Interviewer: A loop histidine, with arginines nearby, marks this site on a bacterial HEPN domain-containing protein.

The target sequence is: MNEVVREWIEKAEGDYLTAGREIEITDRPNYDAVCFHAQQCVEKLMKAVLISHGVTPPRTHGLIRLNELVQSARPAWSWPLIDFRVLDRAAVGFRYPGEAADVGEARESLDVATRLREKLLELLSDQQ

The starting minibinder, 79 residues long, is: HHHLSKEEALEEFRERLAVIEEQLEALQAQKAAGEPIDQAEKKRLLDALDEASQDAYDAGLDPRDVMPAIIELQNRLLQ

The predicted pose of the binder on its target:
């Protein structure tokens, strides 16, 4: 495995673990941080997939753009676009003072990230 | 040397995206008319958005100020 790809995976795993710990906090969990780290996990894994195929990932946080690039590199890859919208909206959307993600949004983001993480790690292990 | 303030850099970024959005609307008009989408132009616009993201990072702009607009236009192009 390429050393740069391994570093991206390690950073993505760090984001996943951070989101998982934060959502389980019983005293004032930061649900915005759960959503942020869930999106960051998927973003970094998709960038790792691109690098593993010799594609330099753009410096974008947009998951639908990254998904288009992954699908171009791996034509059999397919994922419902709504899941990327969930992650991107929850992590990079504007929040006015007094607005914060609730537990439902945080759980949805983490659940989506969990499924994508599993499949993206499989893709990186198989290197098809 | 050109030393742009963050306010000036953000304004130039918004102007750049307004041009891209106008060109995206021309592509959407092609689709609405039942014409084949110009795939080369679609790719050019996606690349232009990637470049705008890179330039925003290089100028030190806060991603929260710039990425919502980038993501919206990317999503419209990829729908």
């Amino acid at each position: 495995m390429n050393e740069v790809v391994r570093e991206w995976i390690e950073k993505a795993e760090g984001d996943y673990l951070t989101a998982g710990r934060e959502i389980e906090i019983t005293d004032r969990p930061n649900y915005d941080a759960v959503c942020f780290h869930a999106q960051q996990c998927v973003e970094k894994l998709m960038k790792a997939v691109l690098i593993s195929h010799g594609v330099t990932p753009p410096r974008t946080h947009g998951l639908i753009r990254l998904n288009e690039l992954v699908q171009s590199a791996r034509p059999a890859w397919s994922w419902p676009l709504i899941d990327f919208r969930v992650l991107d909206r929850a992590a990079v959307g504007f929040r006015y003072p007094g607005e914060a993600a609730d537990v439902g949004e945080a759980r949805e983001s983490l659940d989506v990230a969990t499924r994508l993480r599993e499949k993206l790690l499989e893709l990186l292990s198989d290197q098809q | 040397h050109h030393h742009l303030s963050k306010e000036e850099a953000l304004e130039e970024f918004r102007e750049r995206l307004a041009v891209i959005e106008e060109q995206l609307e021309a592509l959407q008009a092609q689709k609405a008319a039942g014409e084949p989408i110009d795939q080369a132009e679609k790719k050019r616009l996606l690349d232009a958005l990637d470049e705008a993201s890179q330039d925003a990072y290089d100028a030190g702009l806060d991603p929260r100020d710039v990425m919502p607009a980038i993501i919206e236009l990317q999503n419209r192009l990829l729908q």

What kind of evidence do we have?

Designer: All structures and effects on binding here are computed, not measured.

Interviewer: Round one makes two replacements in the binder's third helix, P63R and I71V. Pro63 grazes target His61, and Ile71 rests on target Gly62. What happens?

Designer: The predicted effect is positive, so both enter the baseline, the best design so far. The pose shifts. Arg63 meets target Phe36 and His61, hydrogen-bonds to Gln39 and forms a salt bridge with Glu43, while Val71 touches target Asp88, Arg89 and Val92. Arginine's reach and charge plausibly help, but neither replacement is isolated.

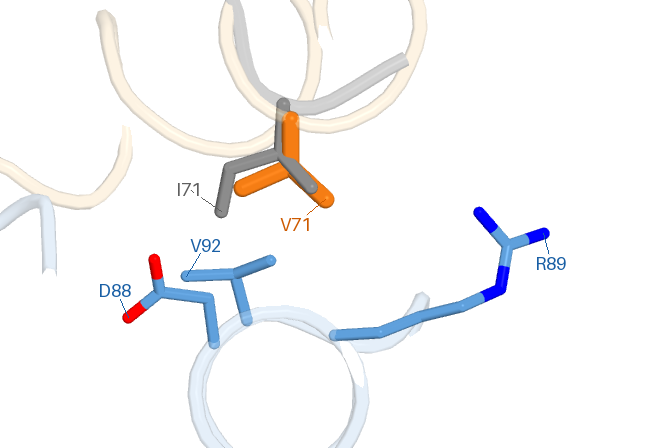
I71V, with the old binder overlaid on the new pose, shows the old side chain in gray, the new in orange, and target Asp88, Arg89 and Val92 in blue. The close-ups each come from a single predicted structure, whose polar contacts are dashed; the text follows the consensus of the predictions, so the two can differ.

Interviewer: Binder Asn75 now hydrogen-bonds to target Arg85. What about N75D?

Designer: It has a positive predicted effect and is kept. Asp75 forms salt bridges with target Arg85 and Arg89, so the gain probably comes from adding a complementary charge at nearly the same size.

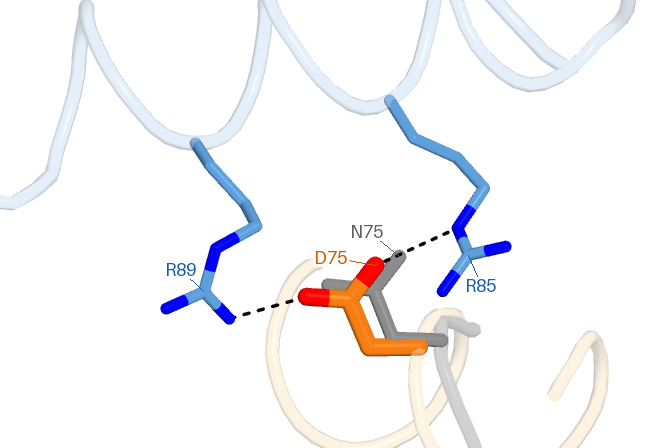
N75D is shown with target Arg85 and Arg89.

Interviewer: R63T replaces the binder arginine touching target Phe36, Gln39, Glu43 and His61. How does it fare?

Designer: The predicted effect is negative, and Arg63 stays. In a different pose, Thr63 touches target Phe36 and hydrogen-bonds to Asn30. Short and uncharged, it apparently cannot reproduce the arginine's polar network.

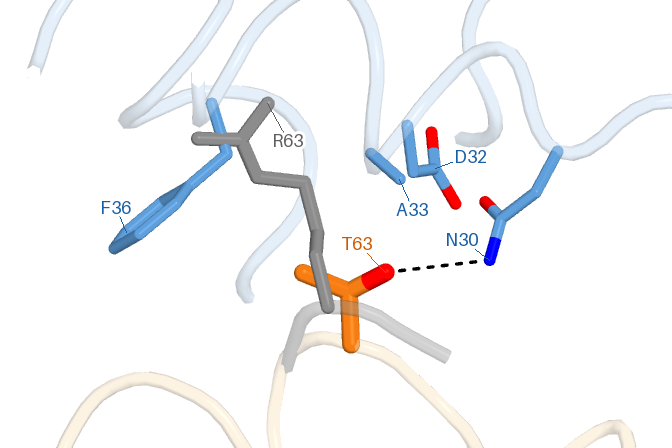
R63T appears with target Asn30, Asp32, Ala33 and Phe36, the old binder overlaid on the new pose.

Interviewer: Next come Q54N, Y57H, M67L and Q74N. Binder Gln54 skims target Pro58 and Arg59, Tyr57 contacts target Arg59 and His61, Met67 touches that histidine, and Gln74 meets target Ile64.

Designer: Together their predicted effect is neutral, so the baseline stands. In a shifted pose, Asn54 hydrogen-bonds to target Arg59's backbone, His57 touches target Arg59 and Thr60, Leu67 adds target Val92, and Asn74 hydrogen-bonds to target His61. Gains and losses may cancel.

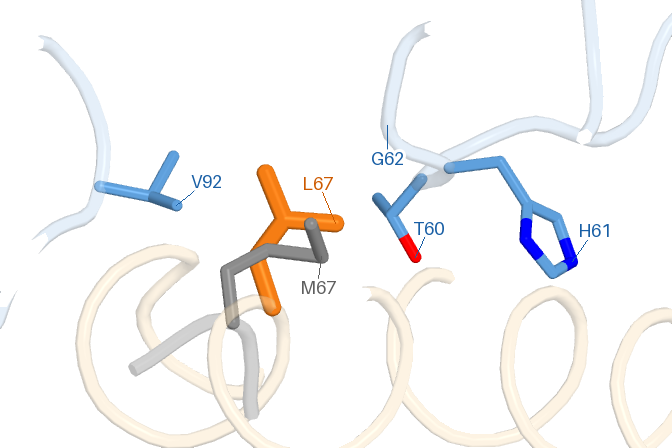
M67L is shown with target Thr60, His61, Gly62 and Val92.

Interviewer: What about R63L, where the binder's arginine lies against target Phe36 and His61 and bonds to Gln39 and Glu43?

Designer: A strongly negative predicted effect rules it out, and no reliable pose emerges. Leucine could cover a ring, but it offers neither charge nor side-chain hydrogen bonds, which probably matter here.

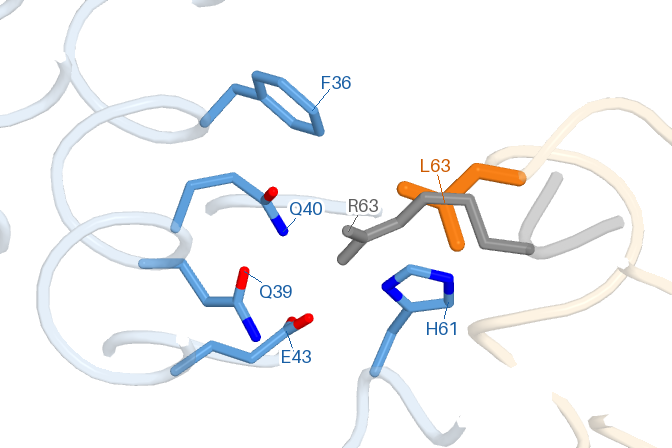
R63L is shown with target Phe36, Gln39, Glu43 and His61.

Interviewer: R63V replaces that same arginine, alongside P68L, whose proline brushes target Val92 and Arg95.

Designer: For this pair the predicted effect is strongly negative, and neither is kept. The pose shifts, with Val63 touching only target His61 and Leu68 resting on target Val92. Losing the arginine's network is a likely cause, though P68L may contribute.

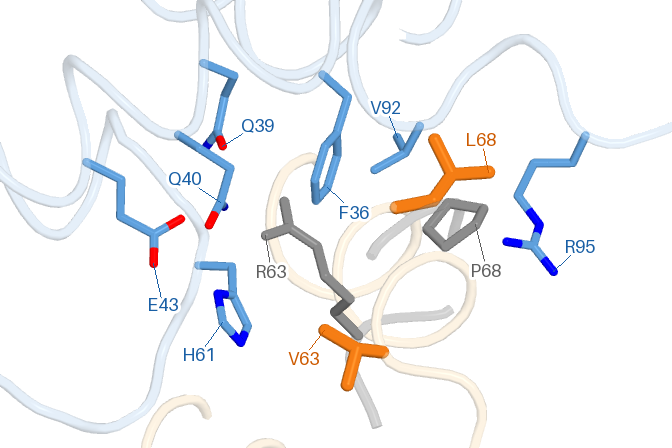
R63V and P68L appear with target Phe36, Glu43, His61, Val92 and Arg95.

Interviewer: This round combines Q54M, R63E, M67I and L78E. Besides Arg63's network, that involves Gln54 near target Arg59, Met67 on target His61, and Leu78 on target Ile64 and Arg85.

Designer: The baseline stays, because the predicted effect is strongly negative. The binder has no dependable placement. Its Glu63 might repel target Glu43, but the four replacements cannot be separated.

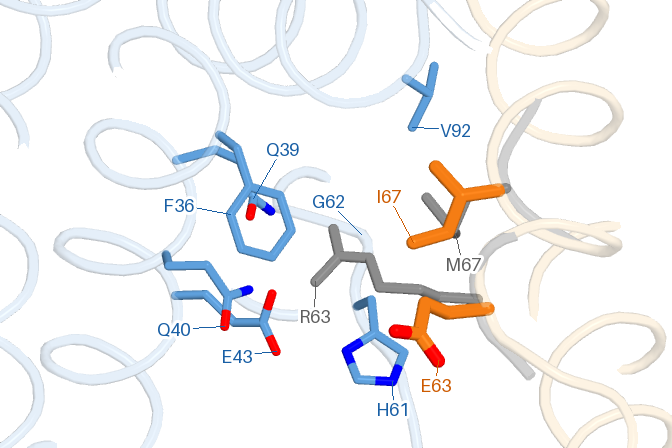
R63E and M67I are overlaid on the earlier pose, beside target Phe36, Glu43, His61 and Val92.

Interviewer: And Q74L with L78A? Both old residues touch target Ile64, and Leu78 also reaches target Arg85.

Designer: Their predicted effect is negative, so both are dropped. Leu74 lies against target Gly62, Ile64 and Arg65, while Ala78 retains only Ile64. Alanine may leave too little packing near the helix end.

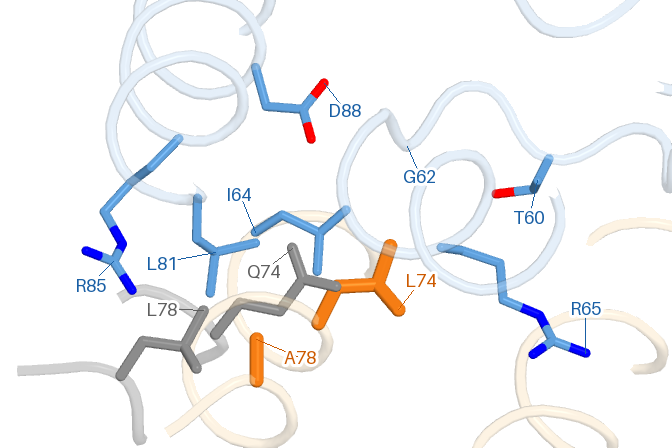
Q74L and L78A appear with target Gly62, Ile64, Arg65 and Arg85.

Interviewer: D75E lengthens the binder acid that bridges target Arg85 and Arg89. Does that matter?

Designer: The predicted effect is neutral, and Asp75 remains. In a shifted pose, Glu75 pairs with target Arg89 and leans on Ile64 and Arg85. Charge seems more important here than length.

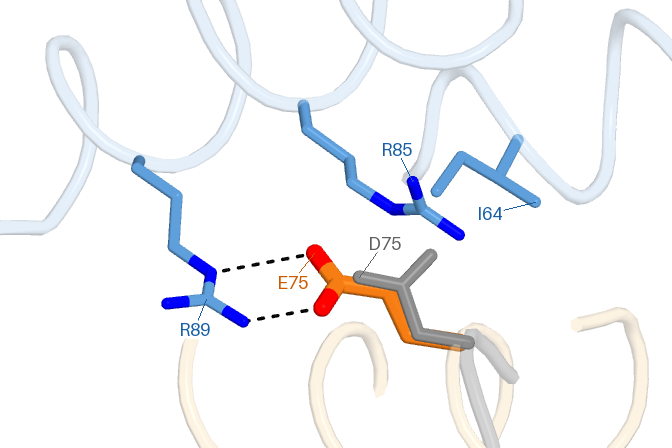
D75E appears with target Ile64, Arg85 and Arg89, the old binder overlaid on the new pose.

Interviewer: What does L78R do to the binder's contact with target Ile64 and Arg85?

Designer: Its predicted effect is strongly negative, and Leu78 stays. No pose is trustworthy, but a positive charge would plausibly suit neither that nonpolar isoleucine nor the target's arginine.

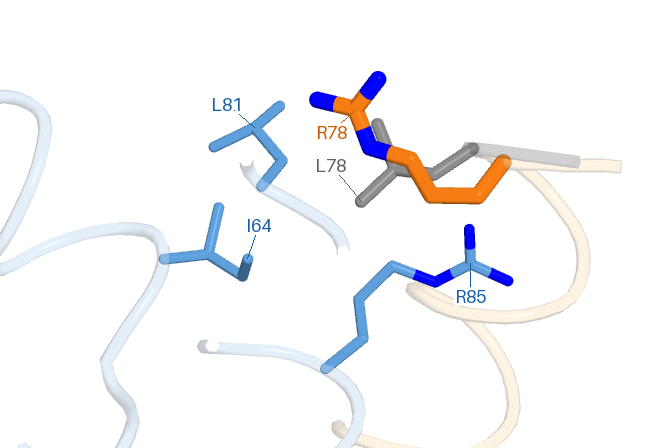
L78R is overlaid on the earlier pose, beside target Ile64, Leu81 and Arg85.

Interviewer: Now K43E, D50Q, R63K and Q74L. Binder Lys43 pairs with target Glu68, Asp50 with target Arg65 and Arg63 with target Glu43, while Gln74 touches target Ile64.

Designer: This set has a strongly negative predicted effect and is discarded. With no reliable pose, the cause is uncertain. Two salt bridges lose their charge match, and lysine may not reproduce arginine's hydrogen bonds.

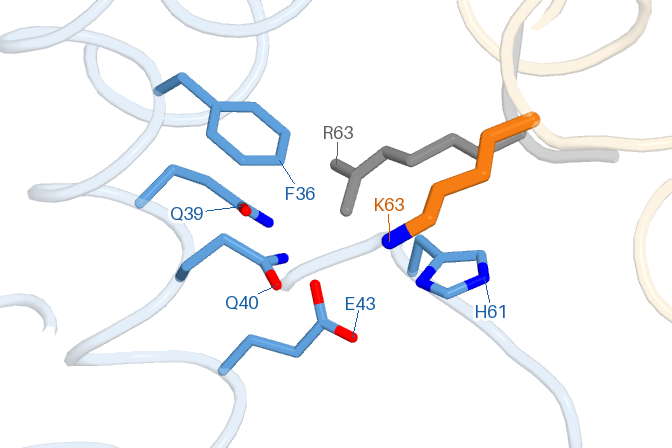
R63K is overlaid on the earlier pose, beside target Phe36, Gln39, Glu43 and His61.

Interviewer: R64K changes a binder residue with no lasting target contact.

Designer: The predicted effect is neutral, leaving the baseline alone. Lys64 also makes no consistent contact and preserves the charge, which probably explains it.

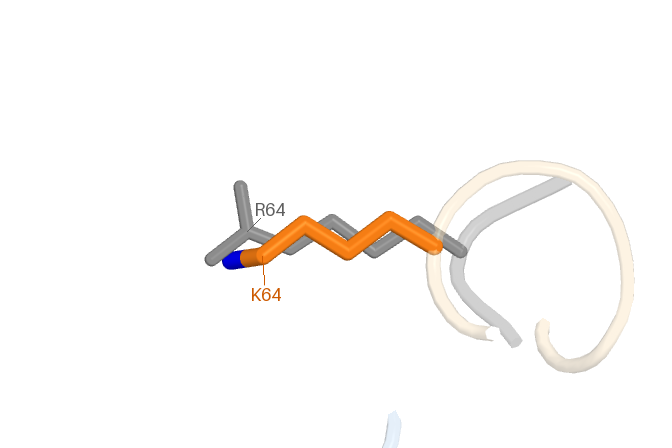
R64K is shown with no target residue close enough to draw.

Interviewer: S53E, in the binder's second helix, also changes a residue with no lasting target contact.

Designer: Here the predicted effect is strongly positive, giving a new baseline. Glu53 hydrogen-bonds to target Thr60 and the backbone of His61, apparently spanning a gap that serine cannot. The pose shifts, restoring contacts from binder Leu46 and Asp47 to target Arg65. Those also return in rounds that bring no gain, so the new hydrogen bonds are the likelier cause.

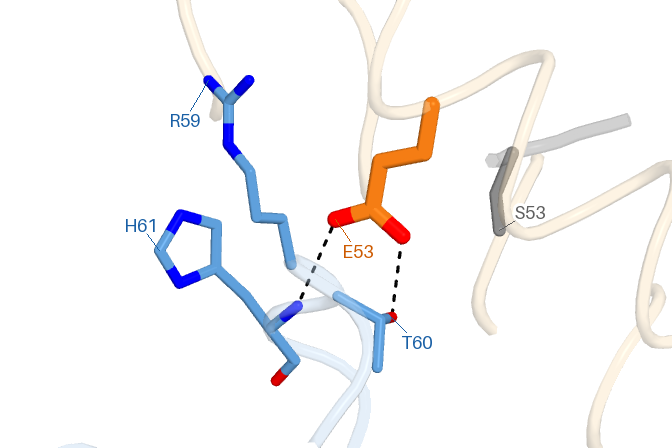
S53E is shown with target Arg59, Thr60 and His61.

Interviewer: Next are L24V, Q74V, L78V and Q79S. Binder Leu24 has no regular target partner. Gln74 now contacts target Thr60 and Arg65, Leu78 touches target Ile64 and Glu68, and Gln79 grazes target Leu81 and Arg85.

Designer: All four carry forward, with a positive predicted effect. Val74 sits on target Ile64 and Arg65, Val78 meets target Glu68 and Leu81, and Ser79 hydrogen-bonds to target Arg85. Val24 stays off the interface, and Asp75 loses its bridge to target Arg89. Compact side chains may seat the helix better, but none earns individual credit.

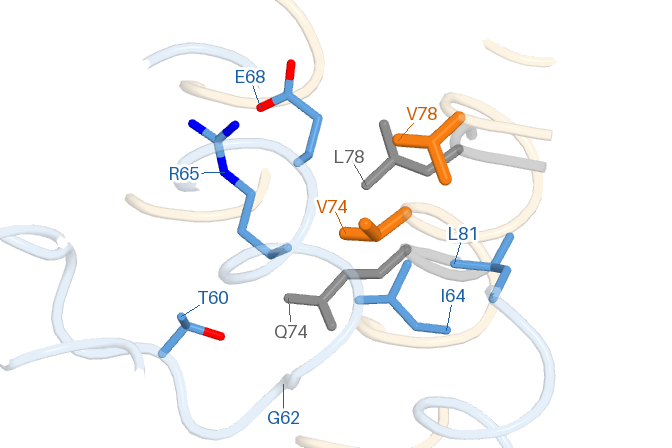
L78V and Q74V appear with target Ile64, Arg65, Glu68 and Leu81.

Interviewer: Binder Asp50 touches target Pro58 and forms a salt bridge with Arg65. What about D50I?

Designer: The predicted effect is strongly negative, so Asp50 stays. Ile50 touches target Thr60 and Arg65 but cannot balance the arginine's charge, which may be part of the cost.

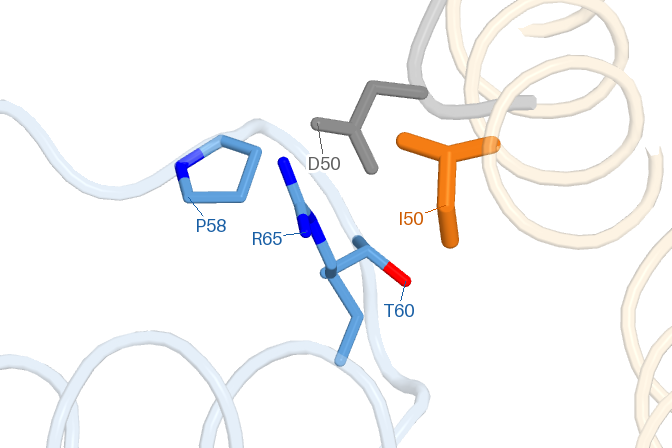
D50I is shown with target Pro58, Thr60 and Arg65.

Interviewer: Then Q54E, V74Y, V78F and S79D. Binder Gln54 touches target Arg59, the valines cover target Ile64, Arg65, Glu68 and Leu81, and Ser79 bonds to target Arg85.

Designer: None is kept, as the predicted effect is negative. Glu54 still touches target Arg59, Tyr74 hydrogen-bonds to target Thr60, Phe78 adds target Ile64, and Asp79 only brushes target Arg85. Bulk or the lost serine bond may outweigh the added contacts.

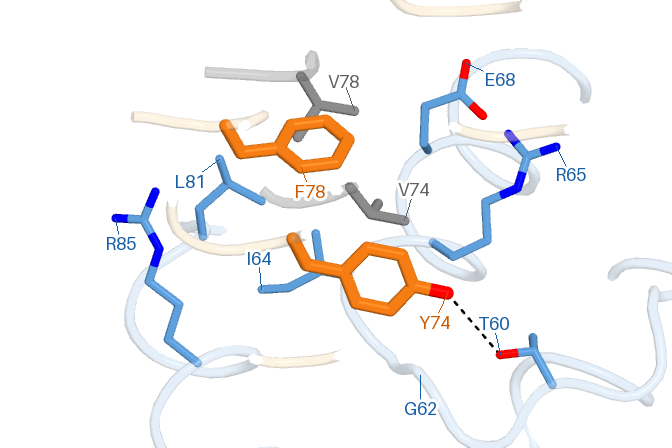
V74Y and V78F appear with target Thr60, Ile64, Arg65, Glu68, Leu81 and Arg85.

Interviewer: And D50E, lengthening the binder acid against target Pro58 and Arg65?

Designer: It is rejected, with a strongly negative predicted effect. Glu50 keeps both partners and the salt bridge, so its own contacts don't explain this. As with D50I, binder Leu46 loses target Arg65 and Glu68, and Met67 loses target Asp88, suggesting that aspartate's size matters to the wider fit.

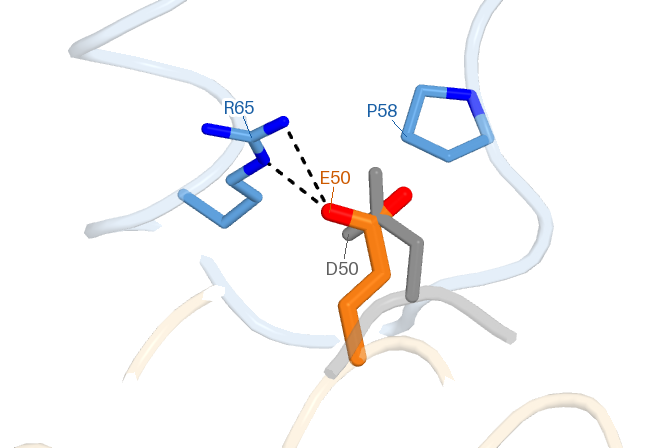
D50E is shown with target Pro58 and Arg65.

Interviewer: Which design comes out best overall?

Designer: The one carrying L24V, S53E, P63R, I71V, Q74V, N75D, L78V and Q79S. Against the start, the predicted effect is strongly positive, and the interface is modelled with confidence.

Its sequence is: HHHLSKEEALEEFRERLAVIEEQVEALQAQKAAGEPIDQAEKKRLLDALDEAEQDAYDAGLDRRDVMPAIVELVDRLVS

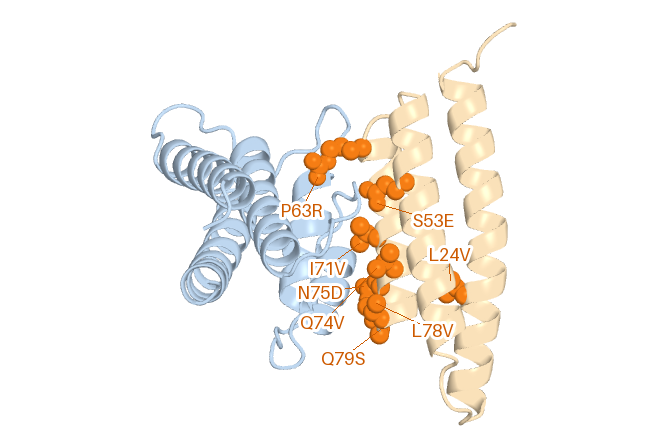
The final complex shows the target in pale blue and the binder in pale orange, with side chains that differ from the start as orange spheres.

Interviewer: So what does this target want from a binder?

Designer: The predictions favor engaging target His61 from two helices: glutamate at binder position 53 for its backbone and neighboring Thr60, and arginine at 63 for the histidine and target Phe36 and Gln39. Binder Tyr57 and Met67 add packing there.

They also favor acids facing the target's arginines, specifically aspartate at binder position 50 for Arg65, and either acid at 75 near Arg85. Valines at 71, 74 and 78 and serine at 79 suit the remaining surface, although that evidence comes from combined replacements.

The predictions argue against replacing binder Arg63, lengthening Asp50 or making it nonpolar, and placing arginine at 78. Less certainly, they disfavor alanine at 78 and aromatic rings at 74 and 78.